Scientist: The target is a DUF1488 family protein from Rhodobacterales, possibly just one domain of it. The site combines exposed loops with nearby helix and strand residues, and the design is a 92-residue helical minibinder.

Target sequence: MLPVKLDVQGRDVVQGAYRIETDAGRVLVPECLMEGLRPGERPSHQEAYEWIAAHSRQICRAIETLTAGRPPRPPYDLITLLHLAE

Starting binder: MSLEEALERVEELAQRLLDVEDRLARRAKRAGDRERARELEETADAVKQEFHVVAFIARRKQRQGEPPDADLFRRMERLERDVRELERLVSQ

The two are predicted to dock like this:
């Protein structure tokens, strides 16, 4: 079984989130899920990429839940599914 | 409360949390208090996460032209309570 790959595309500054391409589709992962941020500040790209990599399994599980039409467990319920992969 | 008022509250809470972080940084330099300092840092990390979530939700509603809802208000009330408790703990 091949692991789900998360291909981080970049920051969506307006939405405060990172765009990620995955085998299951495109998602937005909000910056607010990332740890160690000072109040009111944004993560660096390095901090965001490291967090996404460290939590890739949880993000993938959230994507599976979203594609099944159910909300993920908090705080991953803030992840947005942009397009379903087909 | 209006969404404008909620966003103003978010800004106020951000400043209060920055003050808390300054106090924690000074406290962490004290010898013999490592375990309590770590506990307070863990609590502060949880409250900061809560703050960023509330700020994100409020700002998303603003962008999308959505009104505030009961979930946002419950989160703000909980956040304000948690910030007050953290302020109390760092002042001891």
């Amino acid at each position: 079984m091949l692991p789900v790959k998360l291909d981080v595309q970049g920051r969506d500054v307006v939405q405060g989130a990172y765009r990620i391409e995955t085998d299951a589709g495109r998602v937005l992962v909000p910056e607010c899920l990332m740890e160690g941020l000072r109040p009111g500040e944004r993560p660096s790209h390095q901090e965001a990429y490291e967090w996404i990599a460290a939590h890739s399994r949880q993000i993938c599980r959230a994507i599976e839940t979203l594609t099944a039409g159910r909300p993920p467990r908090p705080p991953y319920d803030l992840i947005t599914l942009l397009h379903l992969a087909e | 409360m209006s969404l404008e008022e909620a966003l103003e509250r978010v800004e106020e809470l951000a400043q209060r949390l920055l003050d808390v972080e300054d106090r924690l940084a000074r406290r962490a330099k004290r010898a013999g208090d490592r375990e309590r300092a770590r506990e307070l840092e863990e609590t502060a990390d949880a409250v900061k996460q809560e703050f960023h979530v509330v700020a994100f939700i409020a700002r998303r509603k603003q962008r999308q032209g959505e009104p505030p809802d009961a979930d946002l208000f419950r989160r703000m009330e909980r956040l304000e309570r948690d910030v007050r408790e953290l302020e109390r703990l760092v002042s001891q």

How do they meet?

Colleague: All structures here are models, and the binding changes are estimates that no experiment has checked. Binder residues L17, L18 and E21 on helix 1, with K48 and F51 on helix 2, surround the target's loop proline P39. Helix 2 also runs past target C32, L78 and V14.

Scientist: The first trial is Q49→N + H52→T, on helix 2. Q49 hydrogen-bonds to the target backbone at C32 and L33. H52 does so at R38 and G40, while resting against C32 and L37.

Colleague: Computed binding drops sharply. No reliable bound arrangement emerges, so there are no contacts to interpret. The shorter side chains may fail to reach the backbone, but their effects cannot be separated.

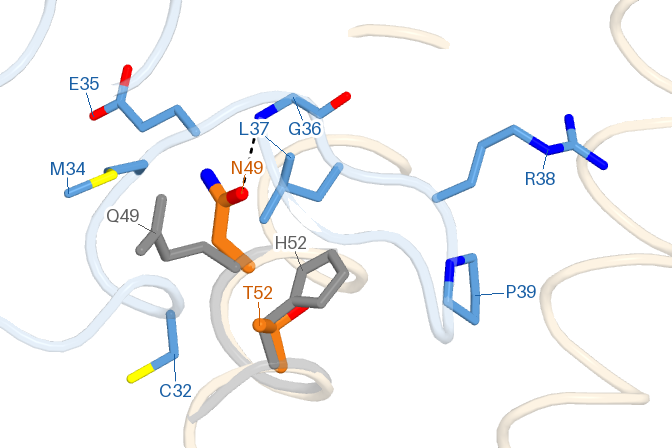
Q49→N + H52→T near target C32, L37 and R38, with old side chains gray, new ones orange and target residues blue. These views use one predicted model apiece and draw its polar contacts as dashes; the text counts only contacts that most of the models share.

Scientist: What about L18→K, on helix 1, where the leucine touches target P39?

Colleague: Computed binding holds about level, and the starting design remains the incumbent. Lysine also touches P39, probably using its hydrocarbon stem in place of leucine.

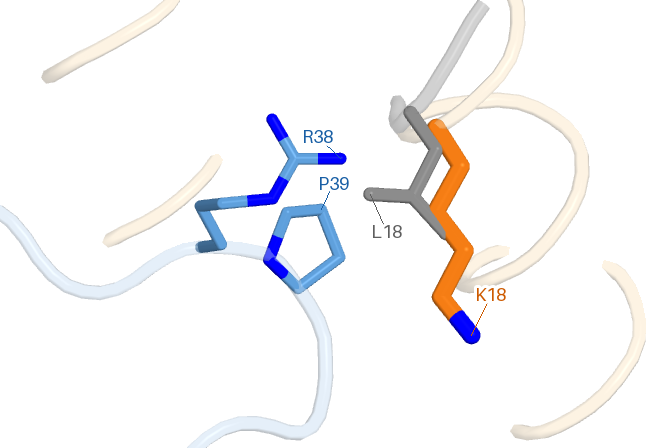
L18→K beside target R38 and P39.

Scientist: And K48→E + F56→M? K48 lies against target P39, and F56 covers P30 and C32.

Colleague: The pair is predicted to destabilize the complex severely, leaving no trustworthy placement for the binder. Reversing a charge could be responsible, as could trading a broad ring for a flexible chain.

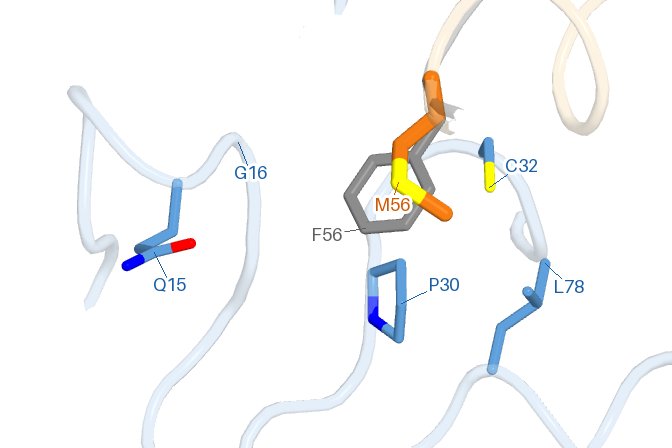
F56→M near target P30, C32 and L78.

Scientist: H52→Q alone changes the histidine that bonds to target R38 and G40. What happens?

Colleague: Computed binding goes down. Glutamine keeps the C32 contact and R38 backbone bond but loses L37 and G40, while binder E21 and K48 leave P39. The histidine ring probably supplies both a packing face and two well-placed nitrogens.

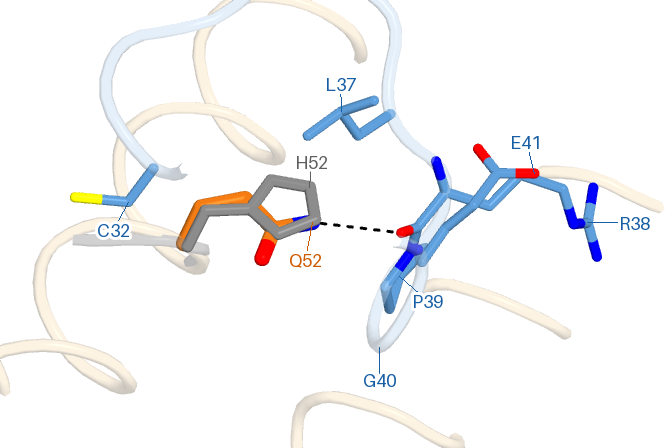
H52→Q among target C32, L37, R38 and G40.

Scientist: How about F51→H + H52→R, replacing that histidine and the neighboring ring that contacts target P39?

Colleague: This is predicted to destabilize the complex. H51 has no lasting target contact. R52 still meets C32 and L37, but bonds to the backbone of M34 instead of R38 and G40, and binder E21 shifts from P39 to R38. Either mutation may loosen the hold on the loop.

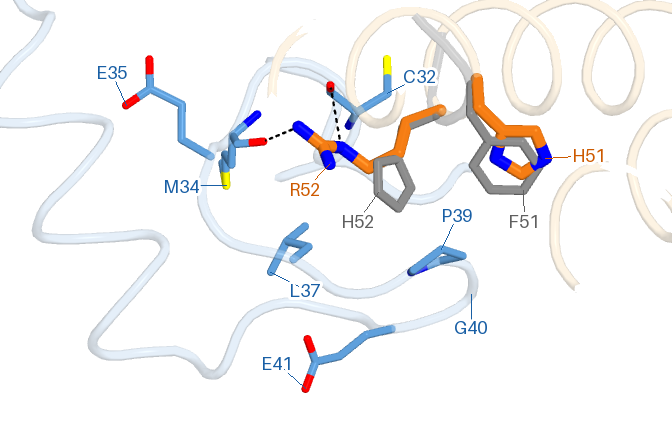
F51→H + H52→R near target M34, L37 and P39.

Scientist: What does L18→F do to the leucine's contact with target P39?

Colleague: Computed binding falls. Phenylalanine still reaches P39, but binder E21 no longer does. A rigid ring may crowd this edge where flexible lysine fits.

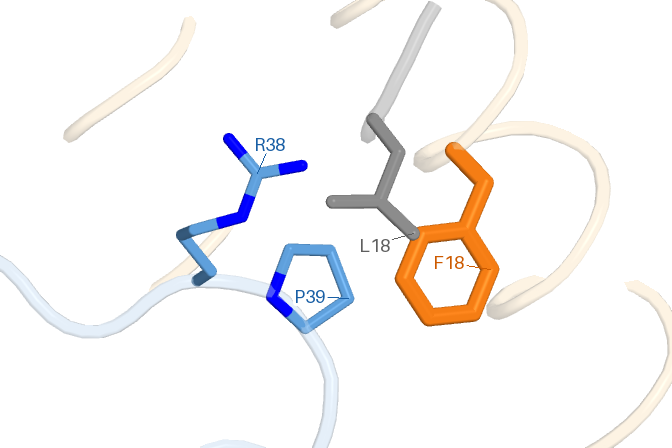
L18→F beside target R38 and P39.

Scientist: Q49→Y + H52→N changes the residues bonding to the target backbone at C32, L33, R38 and G40. How does it fare?

Colleague: It lowers computed binding. Y49 leans on L33 without glutamine's hydrogen bonds, and N52 retains only the G40 bond. The added packing apparently cannot repay those losses.

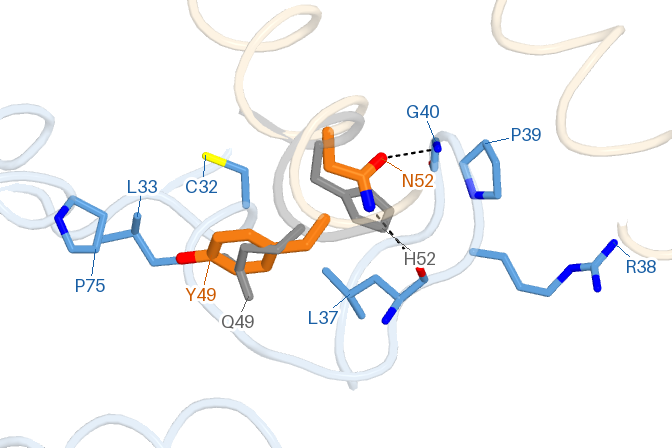
Q49→Y + H52→N near target C32, L33 and G40.

Scientist: Farther along helix 2 is I57→V + R63→Y. I57 contacts target L78, while R63 lies against V14 and Q15 and bonds to the V14 backbone.

Colleague: The prediction is a destabilized complex. The shorter valine only grazes L78, and tyrosine keeps arginine's packing but not its hydrogen bond. Both losses could contribute.

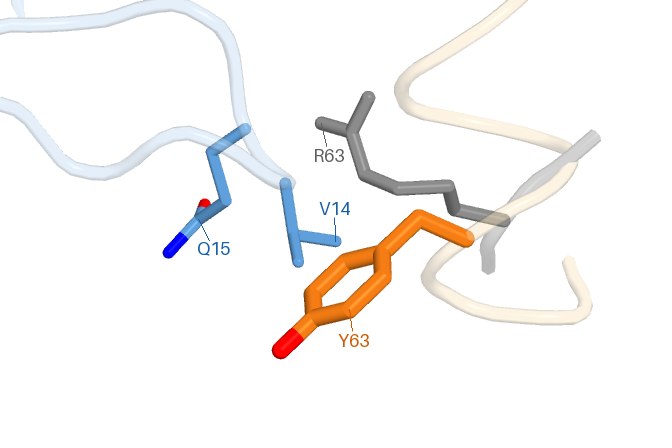
R63→Y beside target V14 and Q15.

Scientist: What about F51→I alone, at the ring touching target P39?

Colleague: Computed binding goes down steeply. Isoleucine makes no consistent target contact, binder L17 and E21 lose P39, and H52 picks up P39 but loses its G40 bond. Such widespread changes suggest that F51 helps organize its neighbors around the loop.

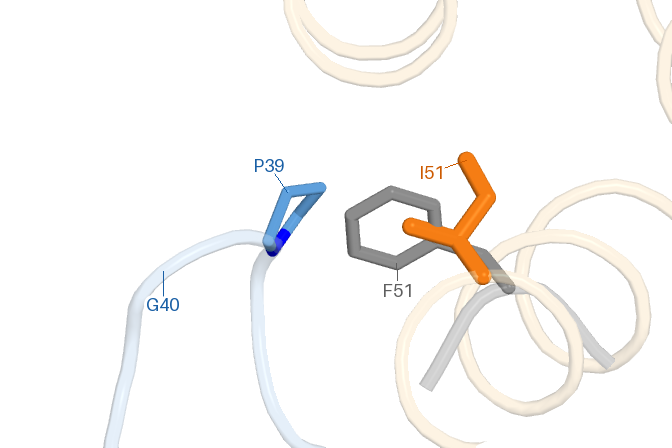
F51→I near target P39 and G40.

Scientist: Still on the starting design, take K48→Y + V53→R. K48 meets target P39, and V53 meets C32 and L78.

Colleague: Computed binding goes up, making this the incumbent. Y48 sits against P39, plausibly because aromatic faces suit proline rings. R53 keeps valine's contacts, reaches P75 and bonds to the C32 backbone. Binder Q49 trades its C32 bond for one to M34, and F51 loses direct contact with P39. Neither mutation can take the credit alone.

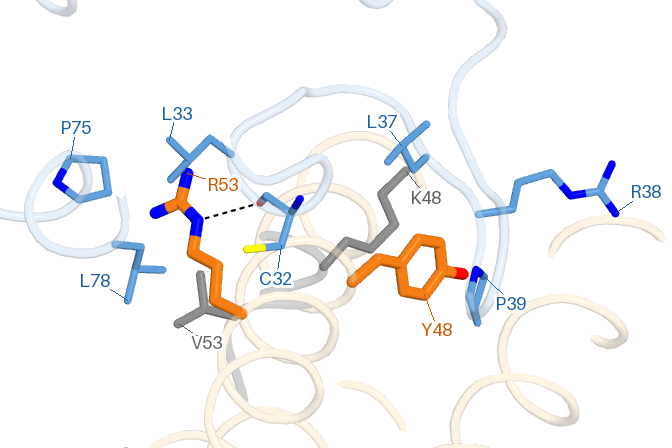
K48→Y + V53→R near target C32, P39, P75 and L78.

Scientist: From that incumbent, what does Y48→G + F56→L do? Y48 covers target P39, and F56 now touches P30, C32 and L78.

Colleague: It is predicted to destabilize the complex greatly, with no dependable binding geometry. Two aromatic surfaces disappear, and glycine may also weaken the helix. Both trials altering F56 also alter position 48, so its own importance remains uncertain.

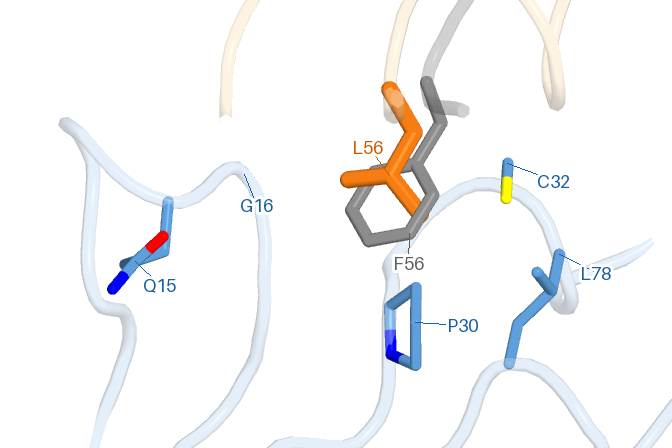
F56→L near target P30, C32 and L78.

Scientist: And H52→Q with Y48 and R53 present? The histidine still touches target C32 and L37 and bonds to R38 and G40.

Colleague: Computed binding declines again. Glutamine retains only C32 and the R38 backbone bond, suggesting that the new neighbors cannot make up for the histidine.

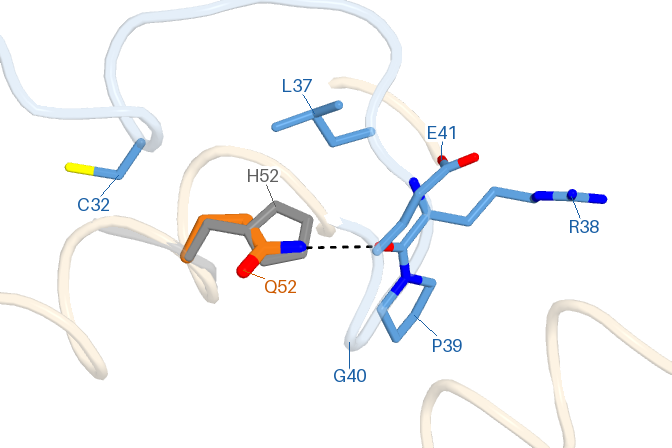
H52→Q among target C32, L37, R38 and G40.

Scientist: A14→F changes a binder alanine on helix 1 with no regular target contact. What follows?

Colleague: The mutation is predicted to stabilize the complex, and it joins Y48 and R53 in the incumbent. F14 lies against target P39 and G40. The larger side chain likely covers loop surface that alanine cannot reach.

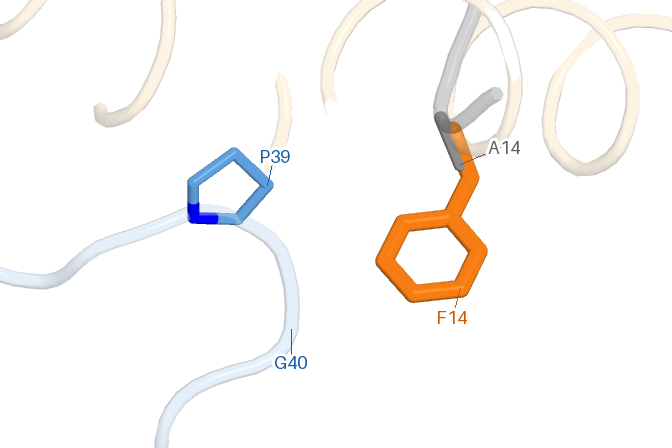
A14→F beside target P39 and G40.

Scientist: What about E21→D + Q64→R? E21 now contacts target R38 and P39, forming a salt bridge with R38. Q64, on helix 2, has no persistent target partner.

Colleague: Computed binding is essentially unchanged, so the incumbent stays. D21 keeps the salt bridge and P39 contact, while R64 merely brushes target T80. Keeping the negative charge may matter more than side-chain length.

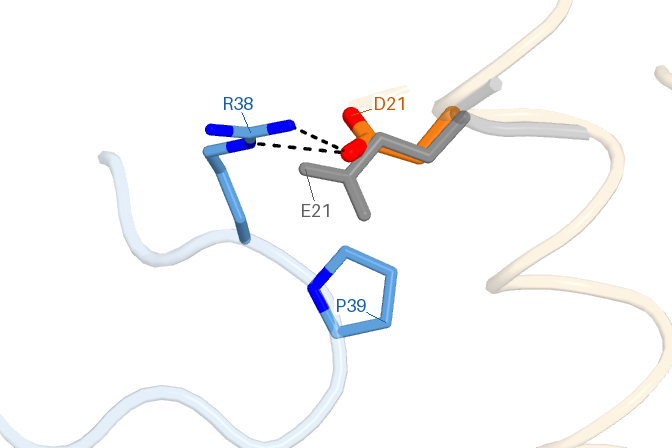
E21→D beside target R38 and P39.

Scientist: And H52→Q + K61→A? H52 has its usual target partners, C32, L37, R38 and G40, while K61 on helix 2 has no steady ones.

Colleague: Computed binding goes down. Q52 touches C32 and bonds to the L37 and R38 backbone, but misses G40. Binder R60 also loses its bond to the target L78 backbone, and binder R75 its salt bridge with target D77. The earlier single mutations point to H52→Q, though K61→A may contribute.

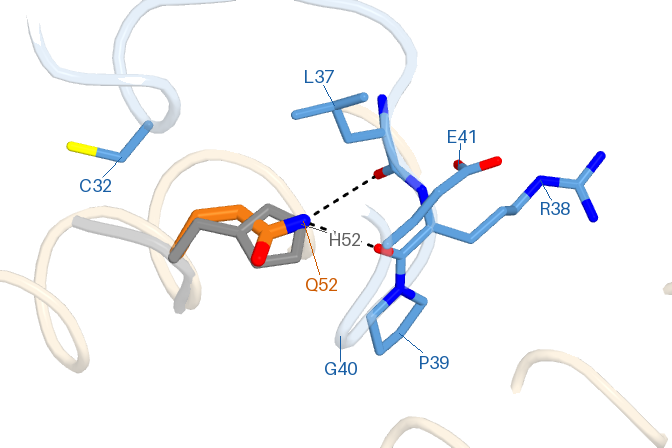
H52→Q among target C32, L37, R38 and G40.

Scientist: How does L18→F + R53→Y compare? L18 now only skims target P39. R53 contacts C32, P75 and L78 and bonds to the C32 backbone.

Colleague: There is little change in computed binding, and neither mutation is kept. F18 also just skims P39. Y53 keeps the packing and adds L33 but loses the backbone bond, while binder Q49 regains its own bond to C32. These exchanges may balance, although opposing effects of the two mutations could be hidden.

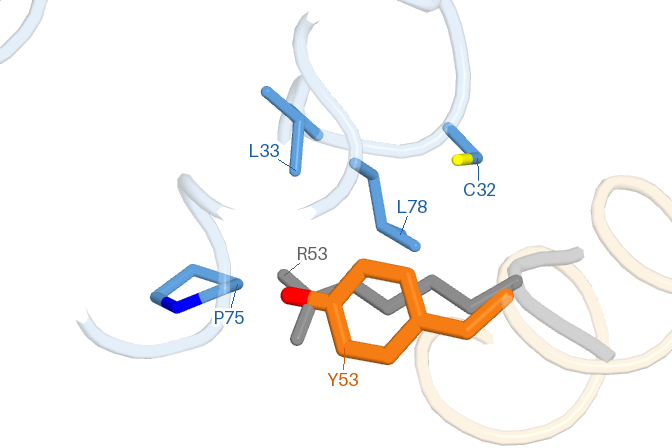
R53→Y among target C32, L33, P75 and L78.

Scientist: Which design is best overall?

Colleague: The one carrying A14→F + K48→Y + V53→R, with computed binding far above the start and a confidently modeled interface.

Final binder: MSLEEALERVEELFQRLLDVEDRLARRAKRAGDRERARELEETADAVYQEFHRVAFIARRKQRQGEPPDADLFRRMERLERDVRELERLVSQ

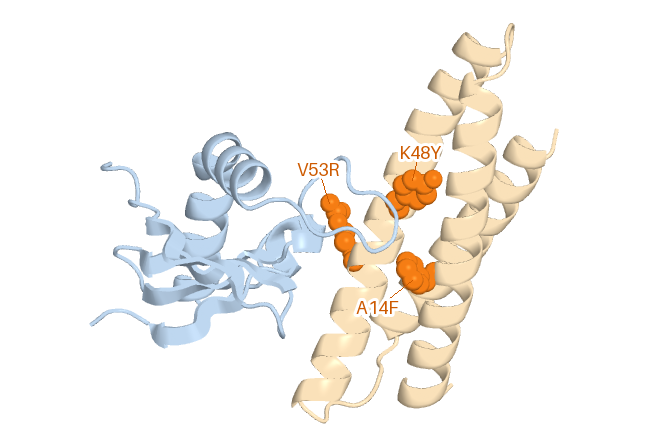
The final complex, with the target pale blue, the binder pale orange and the side chains changed from the start as orange spheres.

Scientist: So what does this target want from a binder?

Colleague: The predictions favor enclosing target P39 with aromatic side chains at binder positions 14 and 48, supported by L17, with an acidic residue at 21 facing target R38. They also favor hydrogen bonds to exposed target backbone, from binder Q49 to L33 and M34, R53 to C32, R60 to L78, R63 to V14, and especially H52 to R38 and G40. Position 53 seems to suit a large side chain reaching target P75. Hydrophobic binder residues F56 and I57 cover target P30, C32 and L78, while R75 on helix 3 pairs with target D77.

The predictions argue against replacing H52, or F51 even though it ends without a direct contact. With less certainty, because those mutations come in pairs, they also disfavor glutamate or glycine at 48, removing the ring at 56, shortening 57, and giving up the backbone bonds made by 49 and 63.